Antibody variants against a DinI family protein

The target is a DinI family protein, with the sequence MRIEIMLVKNQKTSQSVVDAFREEVDKRVIALFPNAVVQVRQGSYNKIEMPGVEVDEDRRRLNDLLQNVWADDSWLH

The starting antibody Fv, its heavy (HC) and light (LC) chains each numbered sequentially, is VH: QVQLVQSGAEVKKPGSSVKVSCKASGGSISNYHIHWVRQAPGQGLEWIGRINLSSGNTNYNQKFKGRATITADKSTSTAYMELSSLRSEDTAVYYCARGQTKTSHGLNYWGQGTLVTVSS VL: QIQLTQSPSSLSASVGDRVTITCSASSSLFGMYWYQQKPGKAPKAWIYYTDRLASGVPSRFSGSGSGTDYTLTISSLQPEDFATYYCQQSGRGLSTFGGGTKVEIK

This is the structural model for those sequences.
């Protein structure tokens, strides 16, 4: 199971923010899917890809998790 | 049953300050944010900021930095929003609202609103 | 700060009509929240995570979108749907509301 996340690149999204986001997503995803691999990079727009996630409920749970992590501020310490 | 009860309406003069309270009851406070949102008469919703009740960490709409101060008292489950240097444009209903920190289904509980009127 | 532009600002429609409200963001987002507000009342959470209905919301409501463009749709407008609808984004501990869309029944 692979989760590939692109964060929009702008002056307000520093490398420390990207690193903190990846760390929190890793923690929450591994709690649900212990064998998942999470990759986060910066690019032109926010994007989520889940290659090999074929069960619709799993894709939905992962999308919900990612939207919730993004809305949360606990990972910005 | 979660309830948010706000302090009563206030009338203020330009240049003064106002402090609105929001008491939360009927649940744990440790996993929640309290948000402050205002609505001027006939206008839309405007987010002011929020406080994490567990950590005390705050975030502010840049428009209100320097004027808004959001605080909380864990012992009384009460959040406060203070707005200084009031102008007539600050006339609005001020809402507090609660959302979970890590399972955010949005702002699910709202206070009744506090009308703040700023007039000469 | 991310700006949210709702369109239209107001509309009038007949009972039974399909109504669509749009919300455009100044930056790409991961999702959108929607609120219903009736006059004299606090807003109510209506849609979360772009397409999830809050508890008690009728199934005639739906949400969709990605990136910068999001919609709220009412498949068959009912008299009780008269309200103002707000989109809201949250990211990295900051939040923004759209300007609102007032829905009036003809």
């Amino acid at each position: 199971m692979r989760i590939e996340i692109m964060l929009v690149k702008n002056q307000k999204t520093s490398q420390s923010v990207v690193d903190a986001f990846r760390e929190e997503v890793d923690k929450r995803v591994i709690a649900l899917f212990p064998n998942a691999v999470v990759q986060v990079r910066q690019g032109s727009y926010n994007k989520i890809e889940m290659p090999g996630v074929e069960v619709d409920e799993d894709r939905r749970r992962l999308n919900d998790l990612l939207q919730n992590v993004w809305a949360d501020d606990s990972w910005l310490h | 049953q979660v309830q948010l009860v706000q302090s009563g309406a206030e009338v203020k003069k330009p240049g003064s300050s106002v402090k609105v309270s929001c008491k939360a009851s009927g649940g744990s406070i440790s996993n929640y944010h309290i948000h402050w949102v205002r609505q001027a008469p006939g206008q839309g919703l405007e987010w002011i900021g929020r406080i994490n009740l567990s950590s005390g960490n705050t975030n502010y709409n840049q428009k209100f930095k320097g004027r808004a101060t959001i605080t909380a008292d864990k012992s009384t489950s009460t959040a406060y929003m203070e707005l200084s240097s009031l102008r007539s444009e600050d006339t609005a209903v001020y809402y507090c609202a609660r959302g979970q920190t890590k399972t955010s289904h949005g702002l699910n509980y709202w206070g009744q609103g506090t009308l703040v009127t700023v007039s000469s | 700060q991310i700006q949210l532009t709702q369109s239209p600002s107001s509309l009038s429609a007949s009972v039974g009509d399909r109504v669509t409200i749009t919300c455009s963001a100044s930056s790409s987002l991961f999702g959108m929240y929607w609120y219903q507000q009736k006059p004299g009342k606090a807003p109510k959470a209506w849609i979360y995570y772009t397409d999830r209905l809050a508890s008690g919301v009728p199934s005639r409501f739906s949400g969709s979108g990605s990136g910068t463009d999001y919609t709220l749709t009412i498949s068959s407008l009912q008299p009780e749907d008269f309200a103002t609808y707000y989109c809201q984004q949250s990211g990295r501990g900051l939040s923004t509301f759209g300007g609102g869309t007032k829905v009036e029944i003809k």

Every structure and binding outcome described here is predicted by computation, and none has been measured.

In round 1, LC F30->T, LC D51->T and LC R52->N leave the predicted hold on the target far looser than that of the starting design, which remains the baseline. LC F30 ordinarily rests against target I5, L7, N46, I48 and W70, a largely hydrophobic patch, while LC D51 and LC R52 form salt bridges with target R60 and D64, respectively. The variant gives up the aromatic ring and both charges and cannot be placed reliably on the target. Any of these losses could contribute.

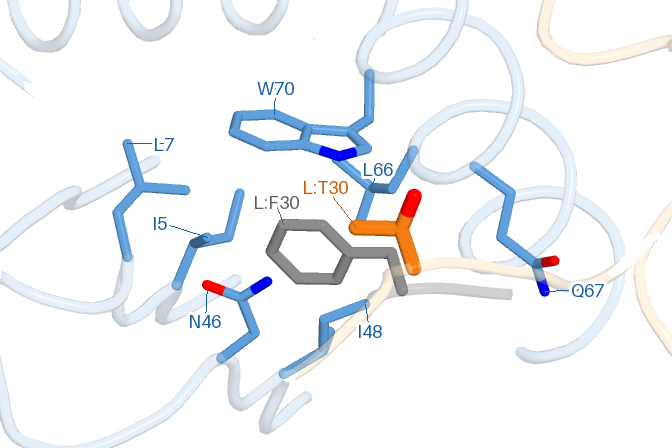
LC F30->T, laid onto the earlier design's pose near target I5, L7 and W70, with the old side chain gray, the new one orange and target residues blue. In every panel, a dashed line is a polar contact in that particular model; a bond that most other predictions lack is treated as absent in the text.

With HC N59->V, LC S90->P and LC R92->Y in place in round 2, modelled binding is about the same, and the baseline stands. The tyrosine loses the arginine's contacts with target K12 but meets T13 and retains W70 and W75. The proline and LC L29 gain packing against target W70, while HC position 59 still only grazes target D73. Gains and losses may offset each other.

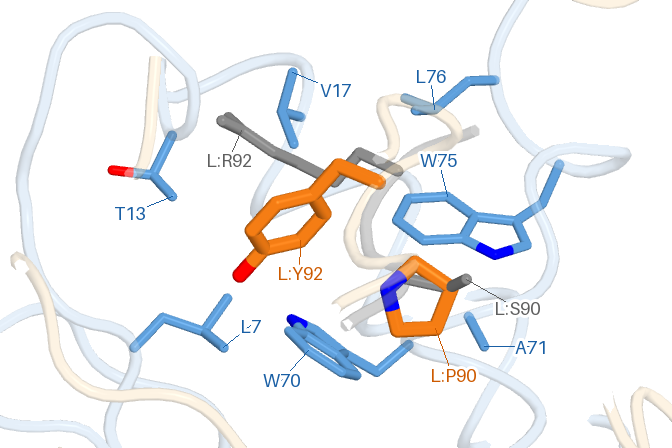
LC R92->Y and LC S90->P beside target T13, W70, A71 and W75.

Round 3, LC Y49->D, is predicted to make the antibody a much weaker binder. The tyrosine lies along target D64, Q67 and N68 and hydrogen bonds to N68, whereas the variant has no dependable pose. Aspartate is probably too short to cover this helical surface, and its charge may be repelled by target D64.

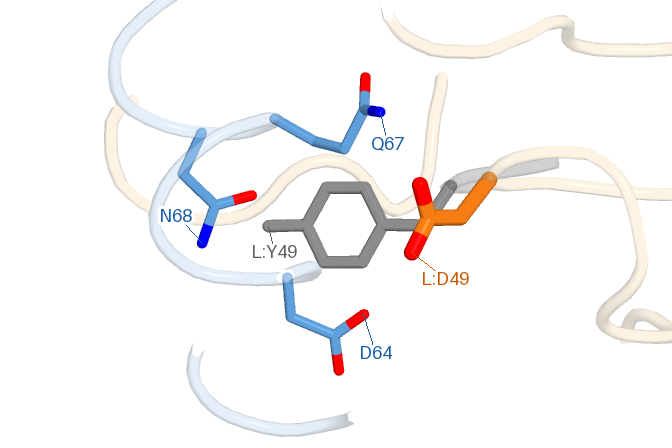
LC Y49->D with target D64, Q67 and N68.

The round 4 variant, LC G31->A with LC S90->N, has lower expected affinity than the baseline. The glycine just brushes target Q67, and the serine sits against target A71. Both replacements are larger, so crowding is plausible, but the variant's placement is uncertain and neither substitution can be singled out.

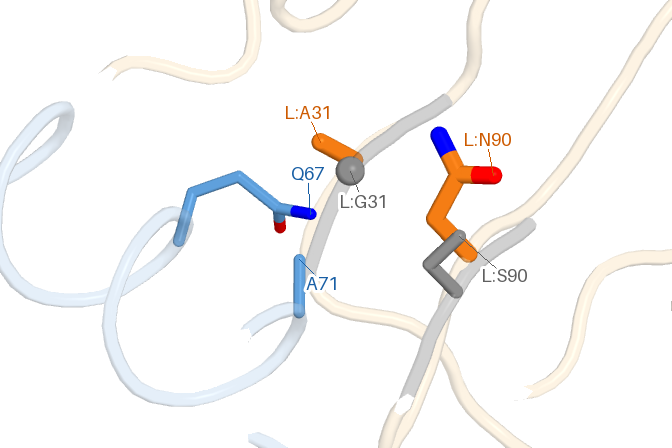
LC S90->N and LC G31->A near target Q67 and A71.

For LC G31->R in round 5, the computed outcome is strongly negative for binding. A long, charged side chain replaces the glycine next to target Q67, and no credible bound arrangement emerges. Together with round 4, this suggests that the position has little spare room or needs the backbone flexibility of glycine.

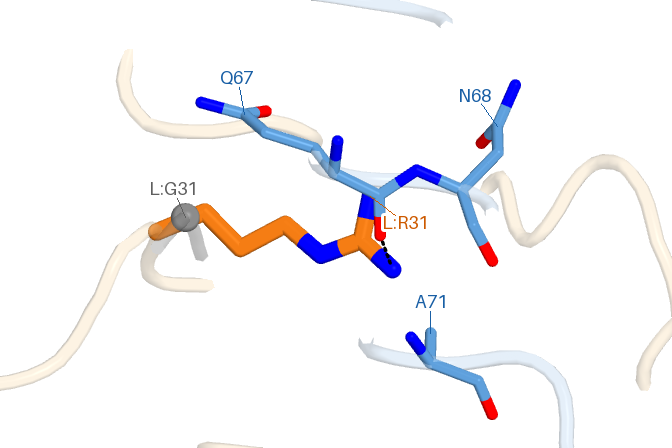
LC G31->R with target Q67, N68 and A71.

In round 6, LC S27->R and LC Y49->W greatly loosen the modelled hold on the target. LC S27 has no consistent target partner, whereas LC Y49 both packs and hydrogen bonds. Tryptophan is aromatic but bulkier and lacks the hydroxyl, so it may fit poorly beside target N68. The new contacts cannot be determined, however, and the arginine may also be responsible.

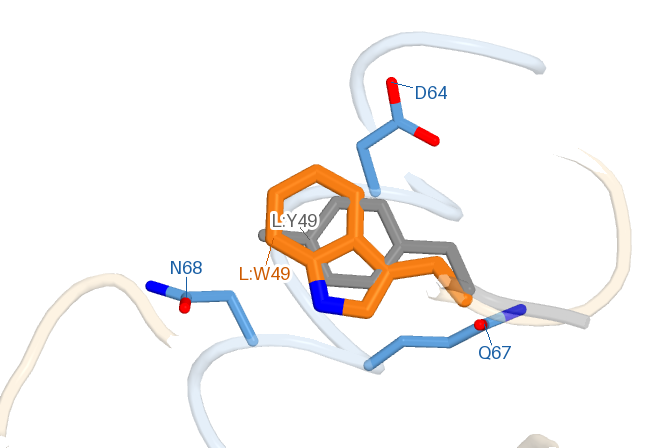
LC Y49->W beside target D64, Q67 and N68.

With LC M32->I and LC R92->L in round 7, predicted binding is stronger, and this variant becomes the baseline. Leucine keeps the arginine's packing against target K12, W70 and W75, although the hydrogen bonds to the backbones of K12 and W70 disappear. A compact hydrophobic side chain may suit the two tryptophans better than a flexible, charged one. LC position 32 stays in marginal contact with target Q67 but could influence loop shape, so the gain belongs to the pair.

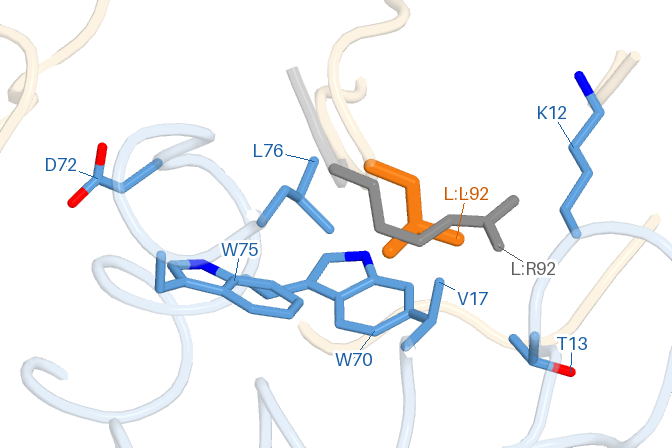
LC R92->L among target K12, W70 and W75.

Round 8, HC N52->H, is expected to leave an equally good binder and is not retained. The asparagine only skims target D73, and the histidine makes no lasting contact, so there appears to be little at stake in this exchange.

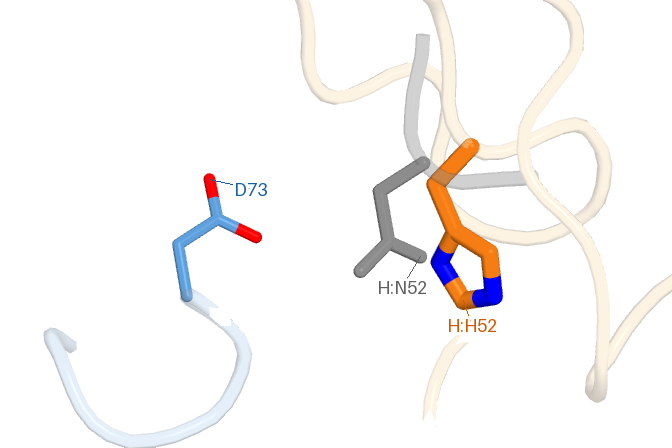
HC N52->H near target D73.

The round 9 variant, HC T101->A with HC S104->E, has a computed affinity similar to that of the baseline, which is kept. HC position 101 trades a faint contact with target D72 for a backbone hydrogen bond to target N68, while HC position 104 loses its own bond to that residue. The CDR-H3 loop seems to exchange one attachment for another.

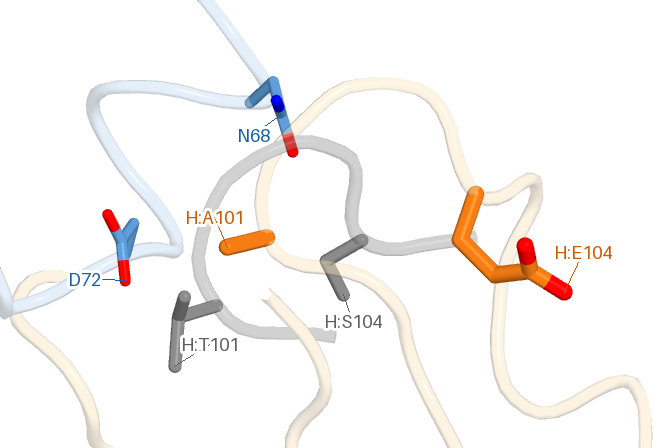
HC T101->A and HC S104->E with target N68 and D72.

For HC N59->I and LC S28->Y in round 10, the predicted effect on binding is negative. The serine nestles against target Y45 and N46, with hydrogen bonds involving both its own backbone and that of N46. Tyrosine keeps the Y45 contact and the bond through its own backbone but loses the others, and LC F30 parts from target I5. Isoleucine meanwhile brings a nonpolar group against the charged target D73. Either change could account for the decline.

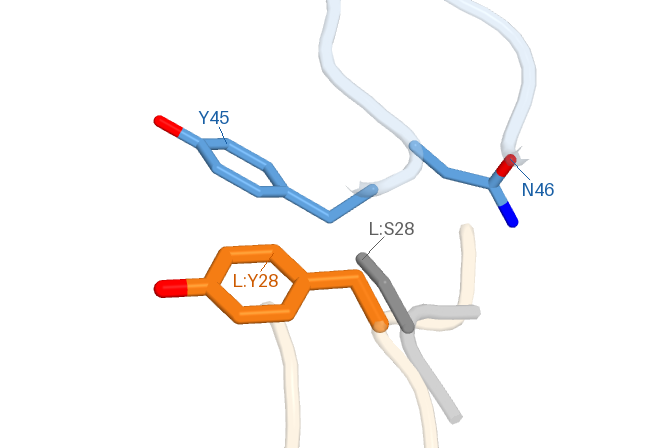
LC S28->Y beside target Y45 and N46.

In round 11, LC F30->T leaves the computed grip far looser than the baseline's. The phenylalanine covers target I5, L7, N46 and W70, and without it the antibody finds no convincing pose. Small, polar threonine presumably cannot bury that patch. This substitution alone thus suffices for a large loss like that of round 1, leaving the value of the salt bridges removed there unresolved.

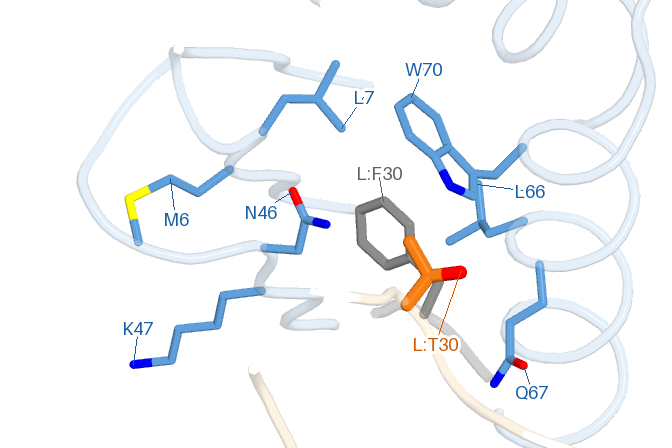
LC F30->T with target L7, N46 and W70.

With HC S104->G in round 12, modelled binding stays about level, and the baseline is unchanged. Glycine preserves the backbone hydrogen bond to target N68, which suggests that the serine side chain is dispensable.

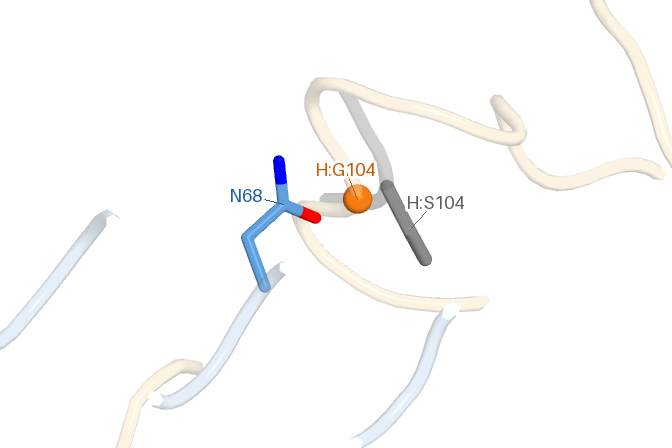
HC S104->G next to target N68.

Round 13, HC K102->L, gives a binder predicted to be equally good and is not carried forward. The backbone hydrogen bond to target N68 persists, and another forms to target R28 without evident benefit. Since charged and nonpolar residues serve alike, this position probably acts mainly through its backbone.

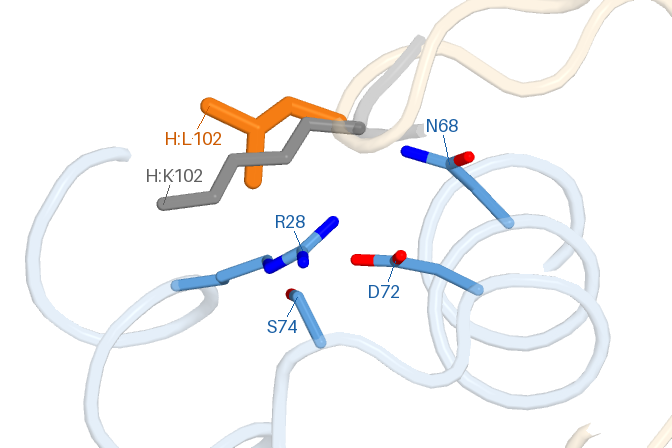
HC K102->L with target R28 and N68.

The round 14 variant, combining HC N57->F, LC L92->I and LC G93->V, has lower predicted affinity than the baseline. Phenylalanine replaces a hydrogen bond to target H77 with packing. Isoleucine keeps target W70 and W75, exchanges K12 for L76 and makes a backbone bond with W70, while valine loses the glycine's light contacts with target D73 and L76. Packing also lapses between HC R50 and target D73 and between LC Y49 and target N68. Adjacent beta-branched residues may strain CDR-L3, but the cause is not isolated.

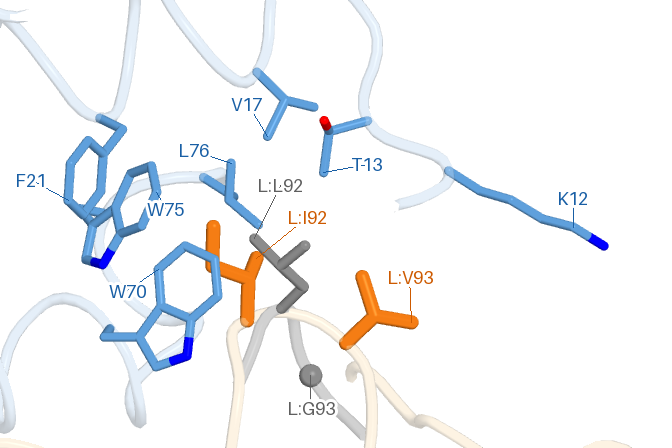
LC L92->I and LC G93->V near target K12, W70, W75 and L76.

For LC G91->S in round 15, the computed outcome is positive for binding, and the variant becomes the baseline. Where glycine scarcely reaches target W70 and A71, serine both packs against W70 and hydrogen bonds to it. LC G93 gains a backbone bond with target A71, and HC N59 a hydrogen bond to target D73. HC R50 loses packing on target D73 but forms a salt bridge with D72. The small polar side chain may help seat both chains against this stretch.

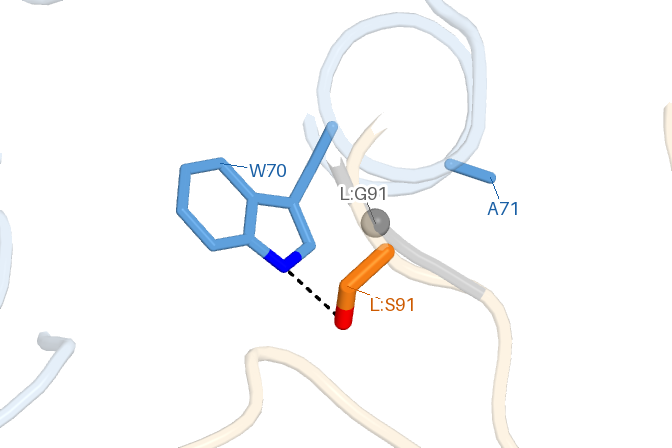
LC G91->S beside target W70 and A71.

In round 16, HC S104->G, HC G106->L and LC L94->F tighten the predicted hold, and all are kept. Neither the leucine nor the phenylalanine touches the target consistently, and the glycine only brushes target N68 and A71, losing the serine's backbone bond. Instead, HC T101 bonds to target N68 through its backbone, and HC H105 packs against and hydrogen bonds to target D72, which loses its salt bridge with HC R50. HC K102 is also no longer near the like charge of target R28. The benefit therefore looks indirect, perhaps a rearrangement of CDR-H3, and cannot be assigned to one substitution.

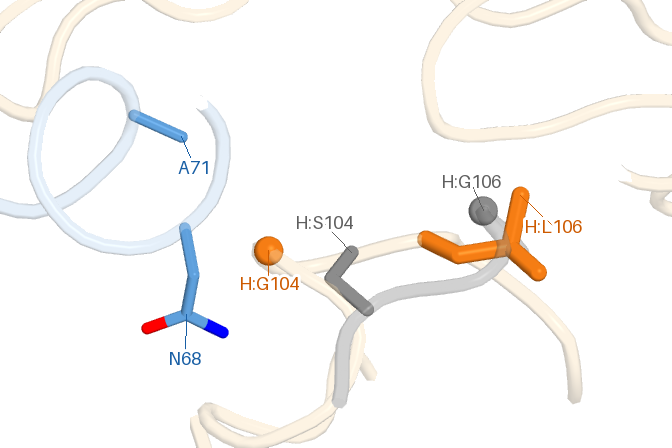
HC S104->G and HC G106->L with target N68 and A71.

The best design overall carries HC S104->G, HC G106->L, LC M32->I, LC G91->S, LC R92->L and LC L94->F. It is predicted to bind far better than the start, with moderate confidence in its interface, and its sequence is VH: QVQLVQSGAEVKKPGSSVKVSCKASGGSISNYHIHWVRQAPGQGLEWIGRINLSSGNTNYNQKFKGRATITADKSTSTAYMELSSLRSEDTAVYYCARGQTKTGHLLNYWGQGTLVTVSS VL: QIQLTQSPSSLSASVGDRVTITCSASSSLFGIYWYQQKPGKAPKAWIYYTDRLASGVPSRFSGSGSGTDYTLTISSLQPEDFATYYCQQSSLGFSTFGGGTKVEIK

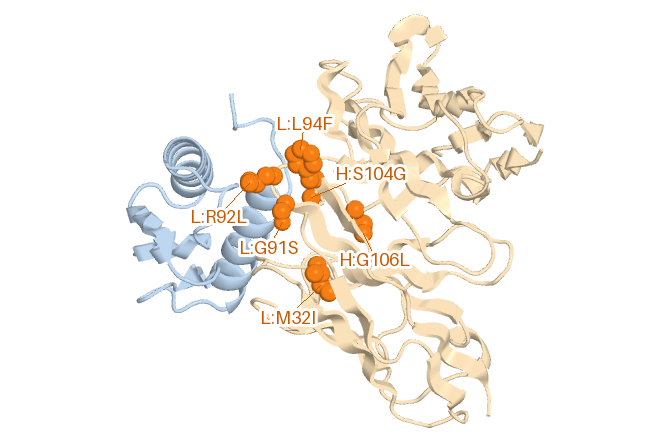
The whole final complex, with the target pale blue, the binder pale orange and side chains that differ from the start as orange spheres.

The predictions favor a binder anchored by light-chain aromatics: phenylalanine at LC 30 over target I5, L7 and W70, and tyrosine at LC 49 along target D64, Q67 and N68. Target W70 is further served by a small hydrogen-bonding serine at LC 91 and, with W75, by leucine at LC 92, whose benefit is seen only alongside LC I32. Around this core, LC S28 bonds to target N46, LC R52 and HC R50 pair with the acidic target D64 and D73, respectively, and HC H105 meets target D72. CDR-H3 holds target N68 through its backbone and tolerates the side chains tried at HC 101, 102 and 104. The predictions disfavor small polar or acidic replacements for the aromatic anchors and a large residue at LC 31. Less certainly, because the evidence comes from combined substitutions, they also disfavor tryptophan at LC 49 and added bulk at LC 28 or 93.